Editing a minibinder against ribosomal RNA small subunit methyltransferase G

The binder covers a mostly helical surface of ribosomal RNA small subunit methyltransferase G from Pseudomonadota. Two stretches of the target chain meet there, offering aliphatic and aromatic side chains among charged and polar ones. Every structure and every effect on binding described here is predicted by computation, and none is measured.

Target sequence: MNKEDLKGHLEKRLKALGLSTTHTQQEALLDFVALLHRWNQAFNLTAVREPDLMIDRHIIDSLSIAPYLAGDDFLDVGTGAGLPGIPLSIVYPQRQFFLLDSNQKRQIFVSQAAKSLLLNNVQCICQTVQTYQAERKFSTILTRAFAPLAEMVQLCAHLLASDGRFFAMMGKTSSELLMLPPGFQVENLIKLKVPGERAERHLAIIKFE

Starting binder, 79 residues: MKGWSELSDEEKEKFKKAYRELKDALERAQKPDSGFTKEEIKKAQEEFIKFLEDNPDVFNDIVDGFGEGEDLDDFFFNR

Computed backbone of the complex, before any changes:
Amino acid sequence: MNKEDLKGHLEKRLKALGLSTTHTQQEALLDFVALLHRWNQAFNLTAVREPDLMIDRHIIDSLSIAPYLAGDDFLDVGTGAGLPGIPLSIVYPQRQFFLLDSNQKRQIFVSQAAKSLLLNNVQCICQTVQTYQAERKFSTILTRAFAPLAEMVQLCAHLLASDGRFFAMMGKTSSELLMLPPGFQVENLIKLKVPGERAERHLAIIKFE
Amino acid sequence: MKGWSELSDEEKEKFKKAYRELKDALERAQKPDSGFTKEEIKKAQEEFIKFLEDNPDVFNDIVDGFGEGEDLDDFFFNR
Repeated sequence: MNKEDLKGHLEKRLKALGLSTTHTQQEALLDFVALLHRWNQAFNLTAVREPDLMIDRHIIDSLSIAPYLAGDDFLDVGTGAGLPGIPLSIVYPQRQFFLLDSNQKRQIFVSQAAKSLLLNNVQCICQTVQTYQAERKFSTILTRAFAPLAEMVQLCAHLLASDGRFFAMMGKTSSELLMLPPGFQVENLIKLKVPGERAERHLAIIKFE
Repeated sequence: MKGWSELSDEEKEKFKKAYRELKDALERAQKPDSGFTKEEIKKAQEEFIKFLEDNPDVFNDIVDGFGEGEDLDDFFFNR
């Protein structure tokens, strides 16, 4: 697809998602896709190879949780190629995003992408969640389920503010939601509308009582 | 198959120049009314990415430095 086709594709998906974005934000999202596509050709950052699929499986998937976000400071644990953190930081420029991943190759990309997109609300943290000694607690911790949910909650608990929440991005719901560490419970479970995605997507909002 | 320490001074300077040009392009883009174009950033990005792509052992050295707390400025200007 050429650039005008990708722009039209992104616009259509954002409209179907019901997310209001400026032309500047849409251009930044397209610039991120272009940068990810070029770096992926050289360094194999994601299995998704095509820009139109990157829009659907990365950008729109990331932005599907936007209507449910609350608070001003976000830790994205296991951000990978900057997902969901970079797309969210583009559409919420006044909120702060900390993008945590121990993979140095991916963090080089994410750091360069944030600089290239002139994002002043992004900090990249190249550590494991276990070793991260944050000087702050986070009101919201975002995770894409790259490990069992109970394990992720347990590993990240020391980073959560007292009134904070986990936002766990999941596929199908499962018994994992019943096996959270003591004191944690599902506050809300949302079936997400993700245009261009046939598989089930859910957001579990989890709090410490 | 050369890492950073195995490059000649001339080869190292080509890398540093590509990185400096990328930094300069990004700094200009931050200035309002600069007359700056996105094509200048894209060109500088492509040149820098191409150097890394063509020199995978240098990229691996950069990756190792990131694990030790270096950024790209540290790598290119402090080594």

At the start, binder helix 1 lies against target Lys115, Ser116 and Leu118, while helix 2 runs along the target from Glu27 to Phe43. Helix 3 covers the region around target Lys105 and Ile108, and helix 4 reaches target Gln112. Each candidate is made from the working design, the best so far, and compared with it. Edits carry forward only when their candidate becomes the working design.

1. Glu46Tyr + Val63Gly scores far below the starting design. Originally, Glu46 forms a salt bridge with target Arg38, and Val63 rests against target Lys105 and Ile108. The candidate cannot be placed reliably, but losing a charge pair while putting flexible glycine into a helix is a plausible cause.

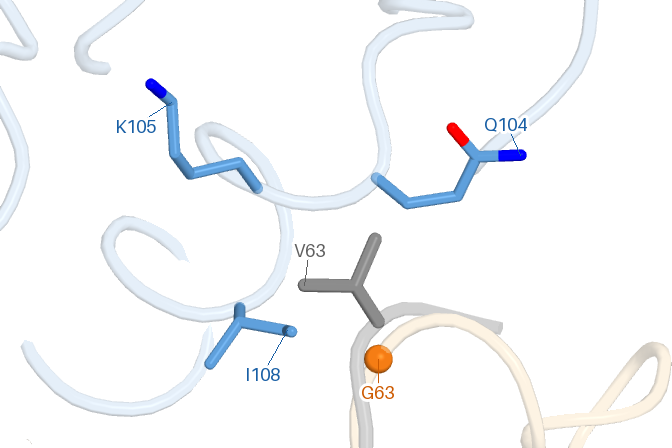
Val63Gly, overlaid on the earlier pose near target Gln104, Lys105 and Ile108, with the old side chain gray, the new residue orange and target residues blue. Throughout, dashed lines are the polar contacts of just the one model drawn; the description keeps to bonds found in a majority of the models.

2. With Gln45Val + Glu46Asp, predicted affinity is much lower. Asp46 keeps the salt bridge to target Arg38 but loses the longer glutamate's packing. Val45 touches target Leu35, yet cannot make glutamine's hydrogen bond to target Ser116. Either loss could matter.

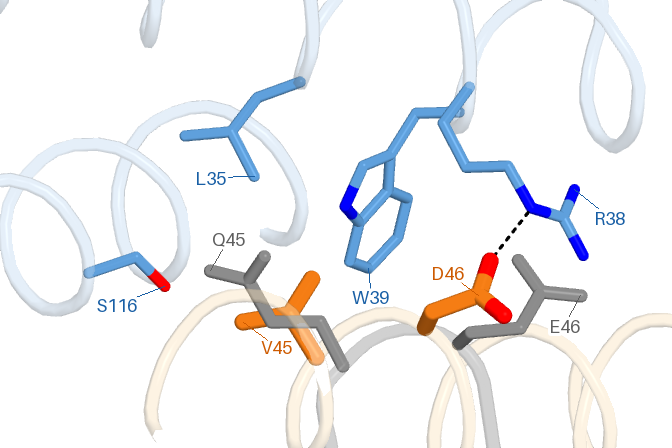
Gln45Val + Glu46Asp beside target Leu35, Arg38, Trp39 and Ser116.

3. Lys38Leu + Glu46Asp is predicted to be very harmful. Binder Lys38 normally pairs with target Glu27 and Asp31, which uncharged leucine cannot do, and the second edit shortens a partner of target Arg38. No dependable pose emerges, so weakened charge pairing is only an inference.

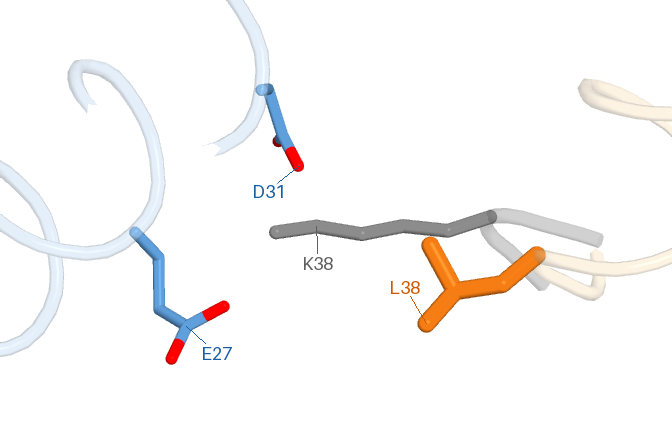
Lys38Leu, overlaid on the earlier pose near target Glu27 and Asp31.

4. Glu46Asp + Gly67Ala scores far below the working design. Ala67 gains packing against target Gln104, but Asp46 only grazes target Arg38 and the salt bridge disappears. The shorter acid may hold this partner less dependably.

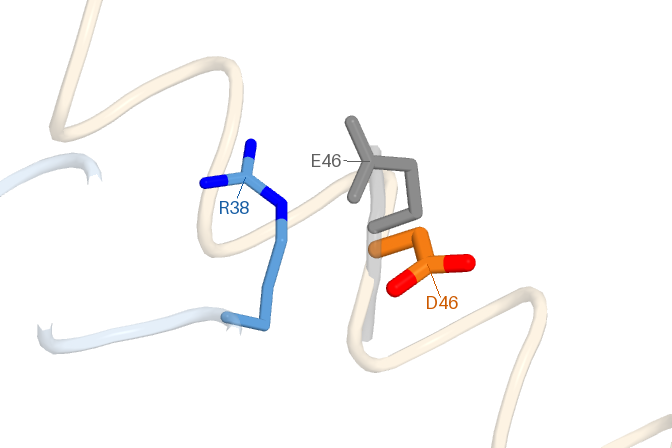
Glu46Asp beside target Arg38.

5. Predicted affinity is far lower for Leu26Tyr + Ala29Phe + Gly67Thr. Tyr26 keeps leucine's contacts and adds a hydrogen bond to target Gln112, Phe29 settles against target Leu118, and Thr67 hydrogen-bonds to target Gln104. These apparent gains do not explain the result.

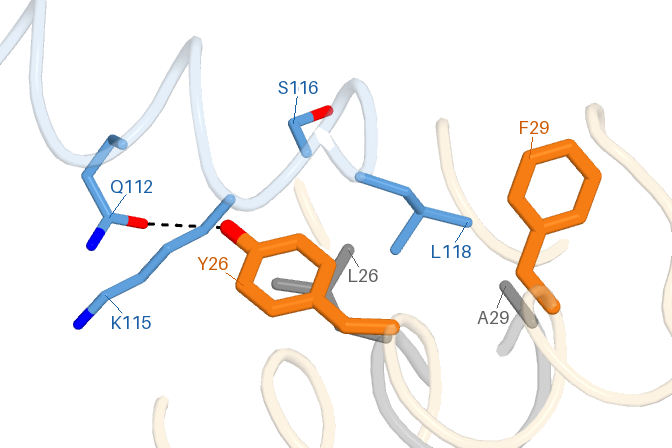
Leu26Tyr + Ala29Phe with target Gln112, Lys115, Ser116 and Leu118.

6. Glu46Asp + Val63Ala is predicted to be helpful and becomes the working design. Asp46 retains the bridge to target Arg38. Ala63 leaves target Ile108 but still touches target Lys105, which gains a hydrogen bond from binder Asn60, while binder Phe66 leaves target Gln104. The smaller alanine may let helix 3 settle differently, although neither edit is tested alone.

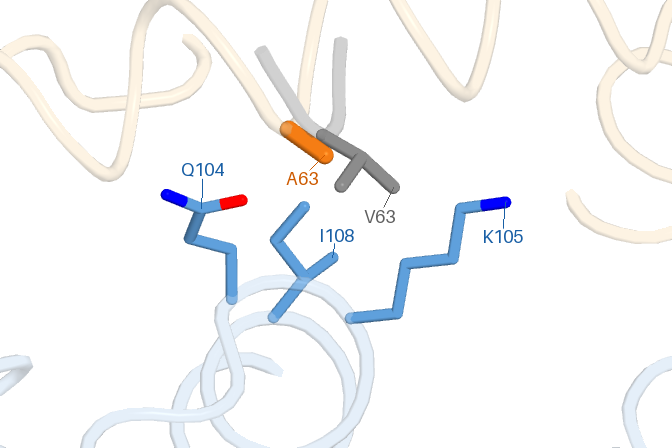
Val63Ala near target Gln104, Lys105 and Ile108.

7. Asn60Glu + Phe66Ser gives much lower predicted affinity. Glu60 replaces the hydrogen bond to target Lys105 with a salt bridge, and binder Ala63 loses that lysine. Where Phe66 lies across target Gln107, Ile108 and Cys126, serine scarcely reaches Ile108. The new charge pair probably cannot repay the loss of the ring.

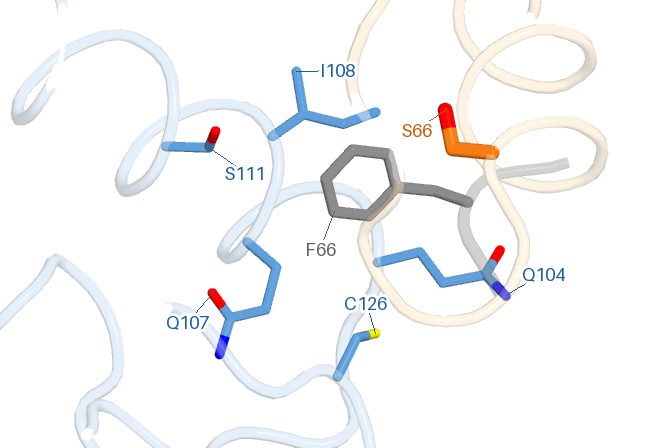
Phe66Ser facing target Gln107, Ile108 and Cys126.

8. Lys38Ile + Glu53Asp scores far below the working design. Isoleucine removes the charge that pairs with target Glu27 and Asp31, and aspartate shortens a side chain that bridges to target Arg38 and touches target Ala42. Disturbing both sites may loosen helix 2, though the modelled placement is too uncertain to show it.

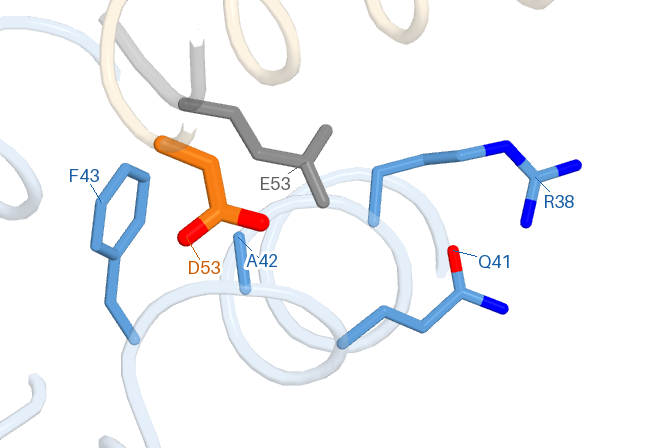
Glu53Asp with target Arg38, Gln41, Ala42 and Phe43.

9. The pair Glu53Asp + Ala63Lys is predicted to be strongly harmful. Again there is no trustworthy pose. Besides shortening the acid at position 53, the candidate puts a long, positive side chain beside target Lys105, where crowding and repulsion are both possible.

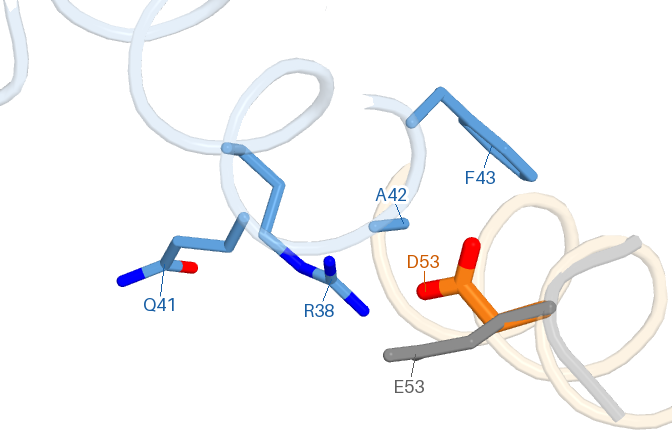
Glu53Asp, overlaid on the earlier pose near target Arg38 and Ala42.

10. For Ala25Lys + Glu27Lys + Leu72Phe, predicted affinity is lower. Binder positions 25 and 27 make no lasting target contact before or after. Position 72 shifts from target Gln112 to Ile108, which binder Ile62 also reaches, while Ala63 loses target Lys105 and Phe66 loses target Cys126. The added ring may displace helix 3, but the charge changes could also contribute.

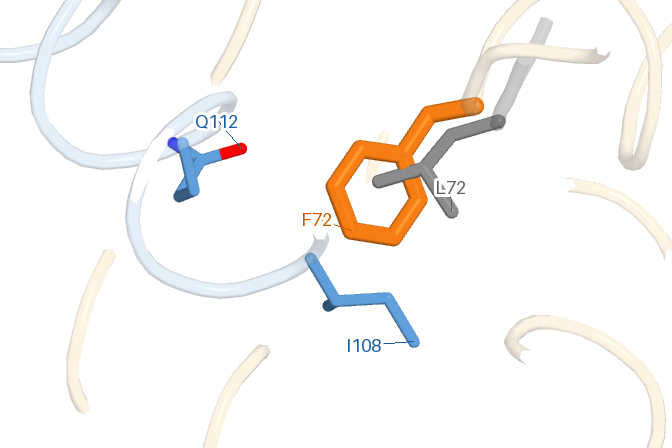
Leu72Phe near target Ile108 and Gln112.

11. Lys38Pro + Ala63Val + Gly67Ser scores far below the working design. Its pose is unresolved, leaving only chemical inference. Proline removes the salt bridges to target Glu27 and Asp31 and can disrupt a helix, while the other edits add bulk near target Lys105 and Gln104.

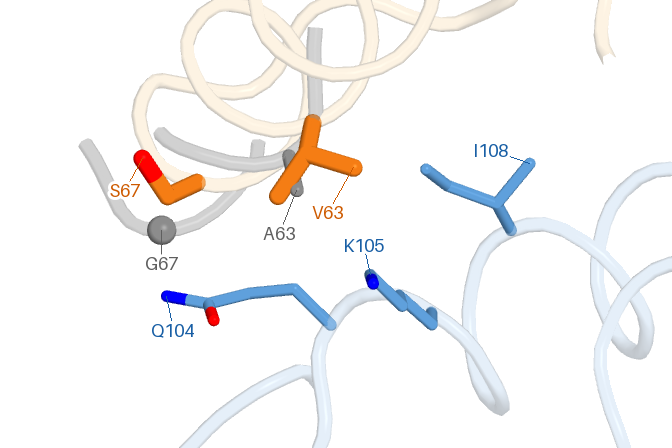
Ala63Val + Gly67Ser beside target Gln104, Lys105 and Ile108.

12. Lys50Arg + Phe66Met + Asp74Ser is predicted to be harmful. Position 50 still only brushes target Arg38, and 74 has no steady partner. Met66 keeps target Ile108 and makes a backbone hydrogen bond to target Gln104, but gives up Gln107 and Cys126. Binder Lys38 also loses target Glu27. New contacts from binder Tyr19, Glu68 and Leu72 apparently do not compensate.

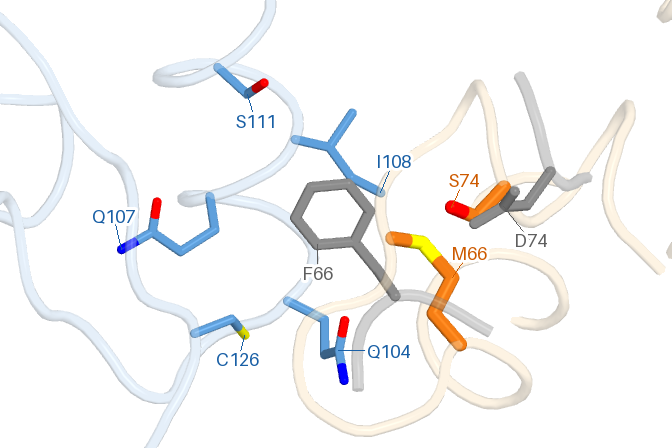
Phe66Met + Asp74Ser with target Gln104, Gln107, Ile108 and Cys126.

13. Predicted affinity is much lower with Ala63Val + Glu68Lys. Position 68 has no steady target contact in either form. Val63 touches target Ile108 instead of Lys105, binder Phe66 returns to target Gln104, and binder Asn60 loses its hydrogen bond. This largely reverses the rearrangement in candidate 6, suggesting that alanine suits position 63, although the charge reversal may matter too.

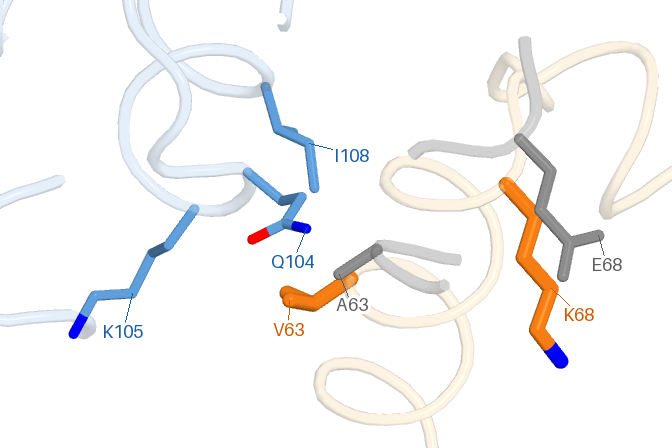
Ala63Val + Glu68Lys with target Gln104, Lys105 and Ile108.

14. Leu26Ile + Phe66Tyr scores above the working design and replaces it. Ile26 still meets target Lys115 and Ser116, and Tyr66 still covers target Gln107, Ile108 and Cys126. The new contact lies elsewhere, between binder Ile41 and target Ser116. A subtly better fit is possible, but the contacts do not show which edit helps.

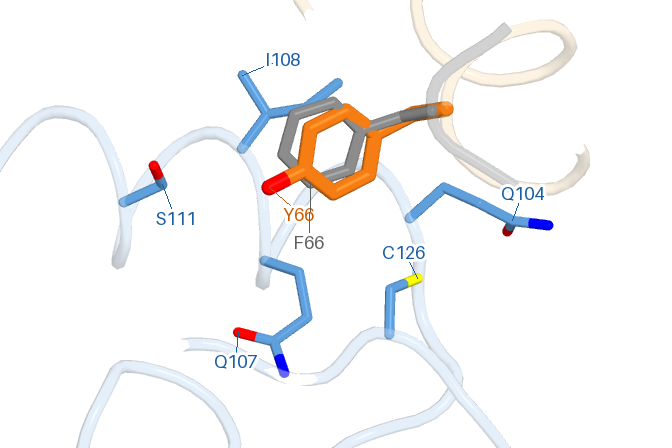
Phe66Tyr facing target Gln107, Ile108 and Cys126.

15. Gln45Asn + Tyr66Phe is predicted to be harmless, scoring about the same, and is not carried forward. Like glutamine, Asn45 touches target Leu35 and hydrogen-bonds to target Ser116, and Phe66 keeps tyrosine's partners. Unless the edits offset each other, the amide and the ring seem to matter more than exact length or the hydroxyl.

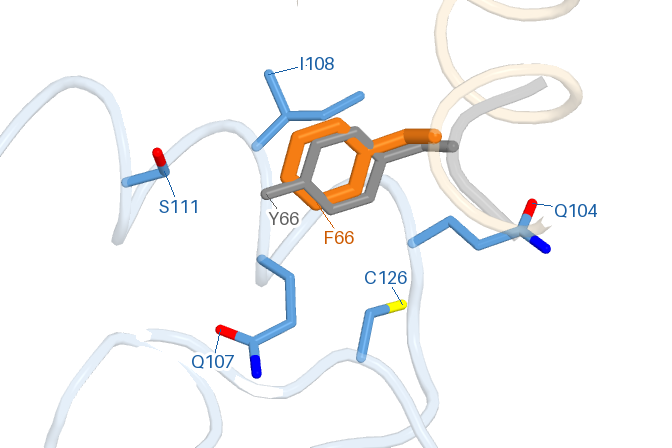
Tyr66Phe facing target Gln107, Ile108 and Cys126.

16. With Gln30Arg + Lys42Phe + Asp57Glu, predicted affinity is higher, and this becomes the working design. The old Lys42 bridges to target Asp31 but sits near the like charge of target Lys3. Phe42 instead lies against target Asp31, Ala34 and Leu35. Arg30 makes only glancing contacts and Glu57 no steady ones, so better packing and relieved repulsion at position 42 are the likeliest explanation, though that edit is not isolated.

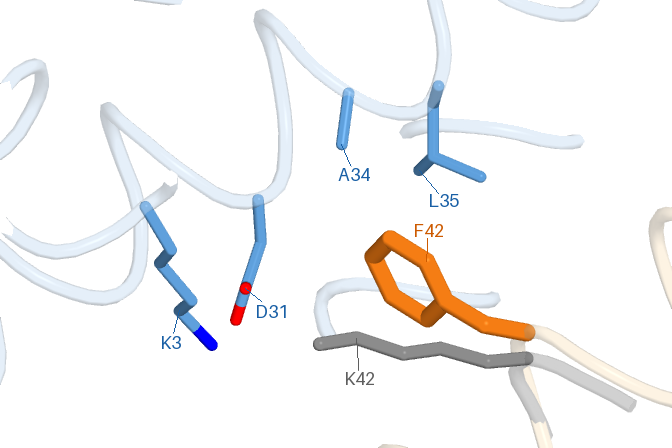
Lys42Phe among target Lys3, Asp31, Ala34 and Leu35.

17. Phe42Trp + Phe59Val scores below the working design. Trp42 loses target Ala34, and Val59 keeps target Phe43 and Lys105 but no longer reaches Ile108. Neighbours shift too: binder Ile62 gains target Ile108 as Leu72 loses it, Ala63 leaves target Lys105, and Tyr66 trades target Cys126 for Gln104 and Ser111. Phenylalanine may fit better at either edited site, or both.

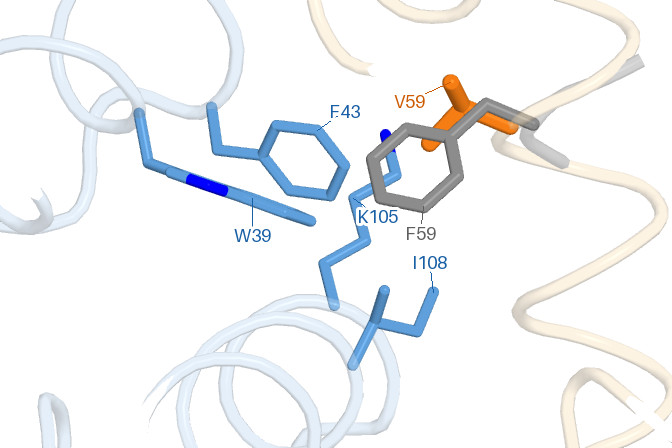
Phe59Val among target Trp39, Phe43, Lys105 and Ile108.

The best design overall is candidate 16, whose predicted affinity is far higher than the starting binder's. It carries Leu26Ile + Gln30Arg + Lys42Phe + Glu46Asp + Asp57Glu + Val63Ala + Phe66Tyr.

Final sequence: MKGWSELSDEEKEKFKKAYRELKDAIERARKPDSGFTKEEIFKAQDEFIKFLEDNPEVFNDIADGYGEGEDLDDFFFNR

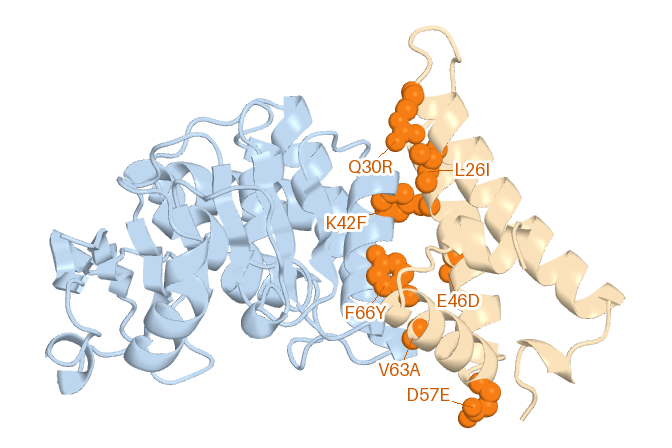
The whole final complex, with the target pale blue, the binder pale orange and side chains that differ from the start as orange spheres.

On binder helix 2, the predictions favor complementary charges around hydrophobic packing: lysine at 38 for target Asp31, and acids at 46 and 53 for target Arg38. They also favor phenylalanine at 42 against target Ala34 and Leu35, and an amide at 45 for target Ser116. Binder Ile49 and Leu52, never edited, cover target Trp39 and Phe43.

On helix 3, they favor aromatic rings on either side of a small residue: phenylalanine at 59 against target Phe43 and Ile108, alanine at 63, and phenylalanine or tyrosine at 66 across target Gln107, Ile108 and Cys126. Binder Asn60 supplies a hydrogen bond to target Lys105, and aliphatic side chains at binder positions 26 and 72 complete the interface.

The predictions disfavor candidates that remove the charge at binder position 38, shorten Glu53, lose the ring at 59 or 66, put glycine, valine or lysine at 63, or add aromatic bulk at 26, 29 or 72. Because every candidate combines edits, each of these preferences remains an inference.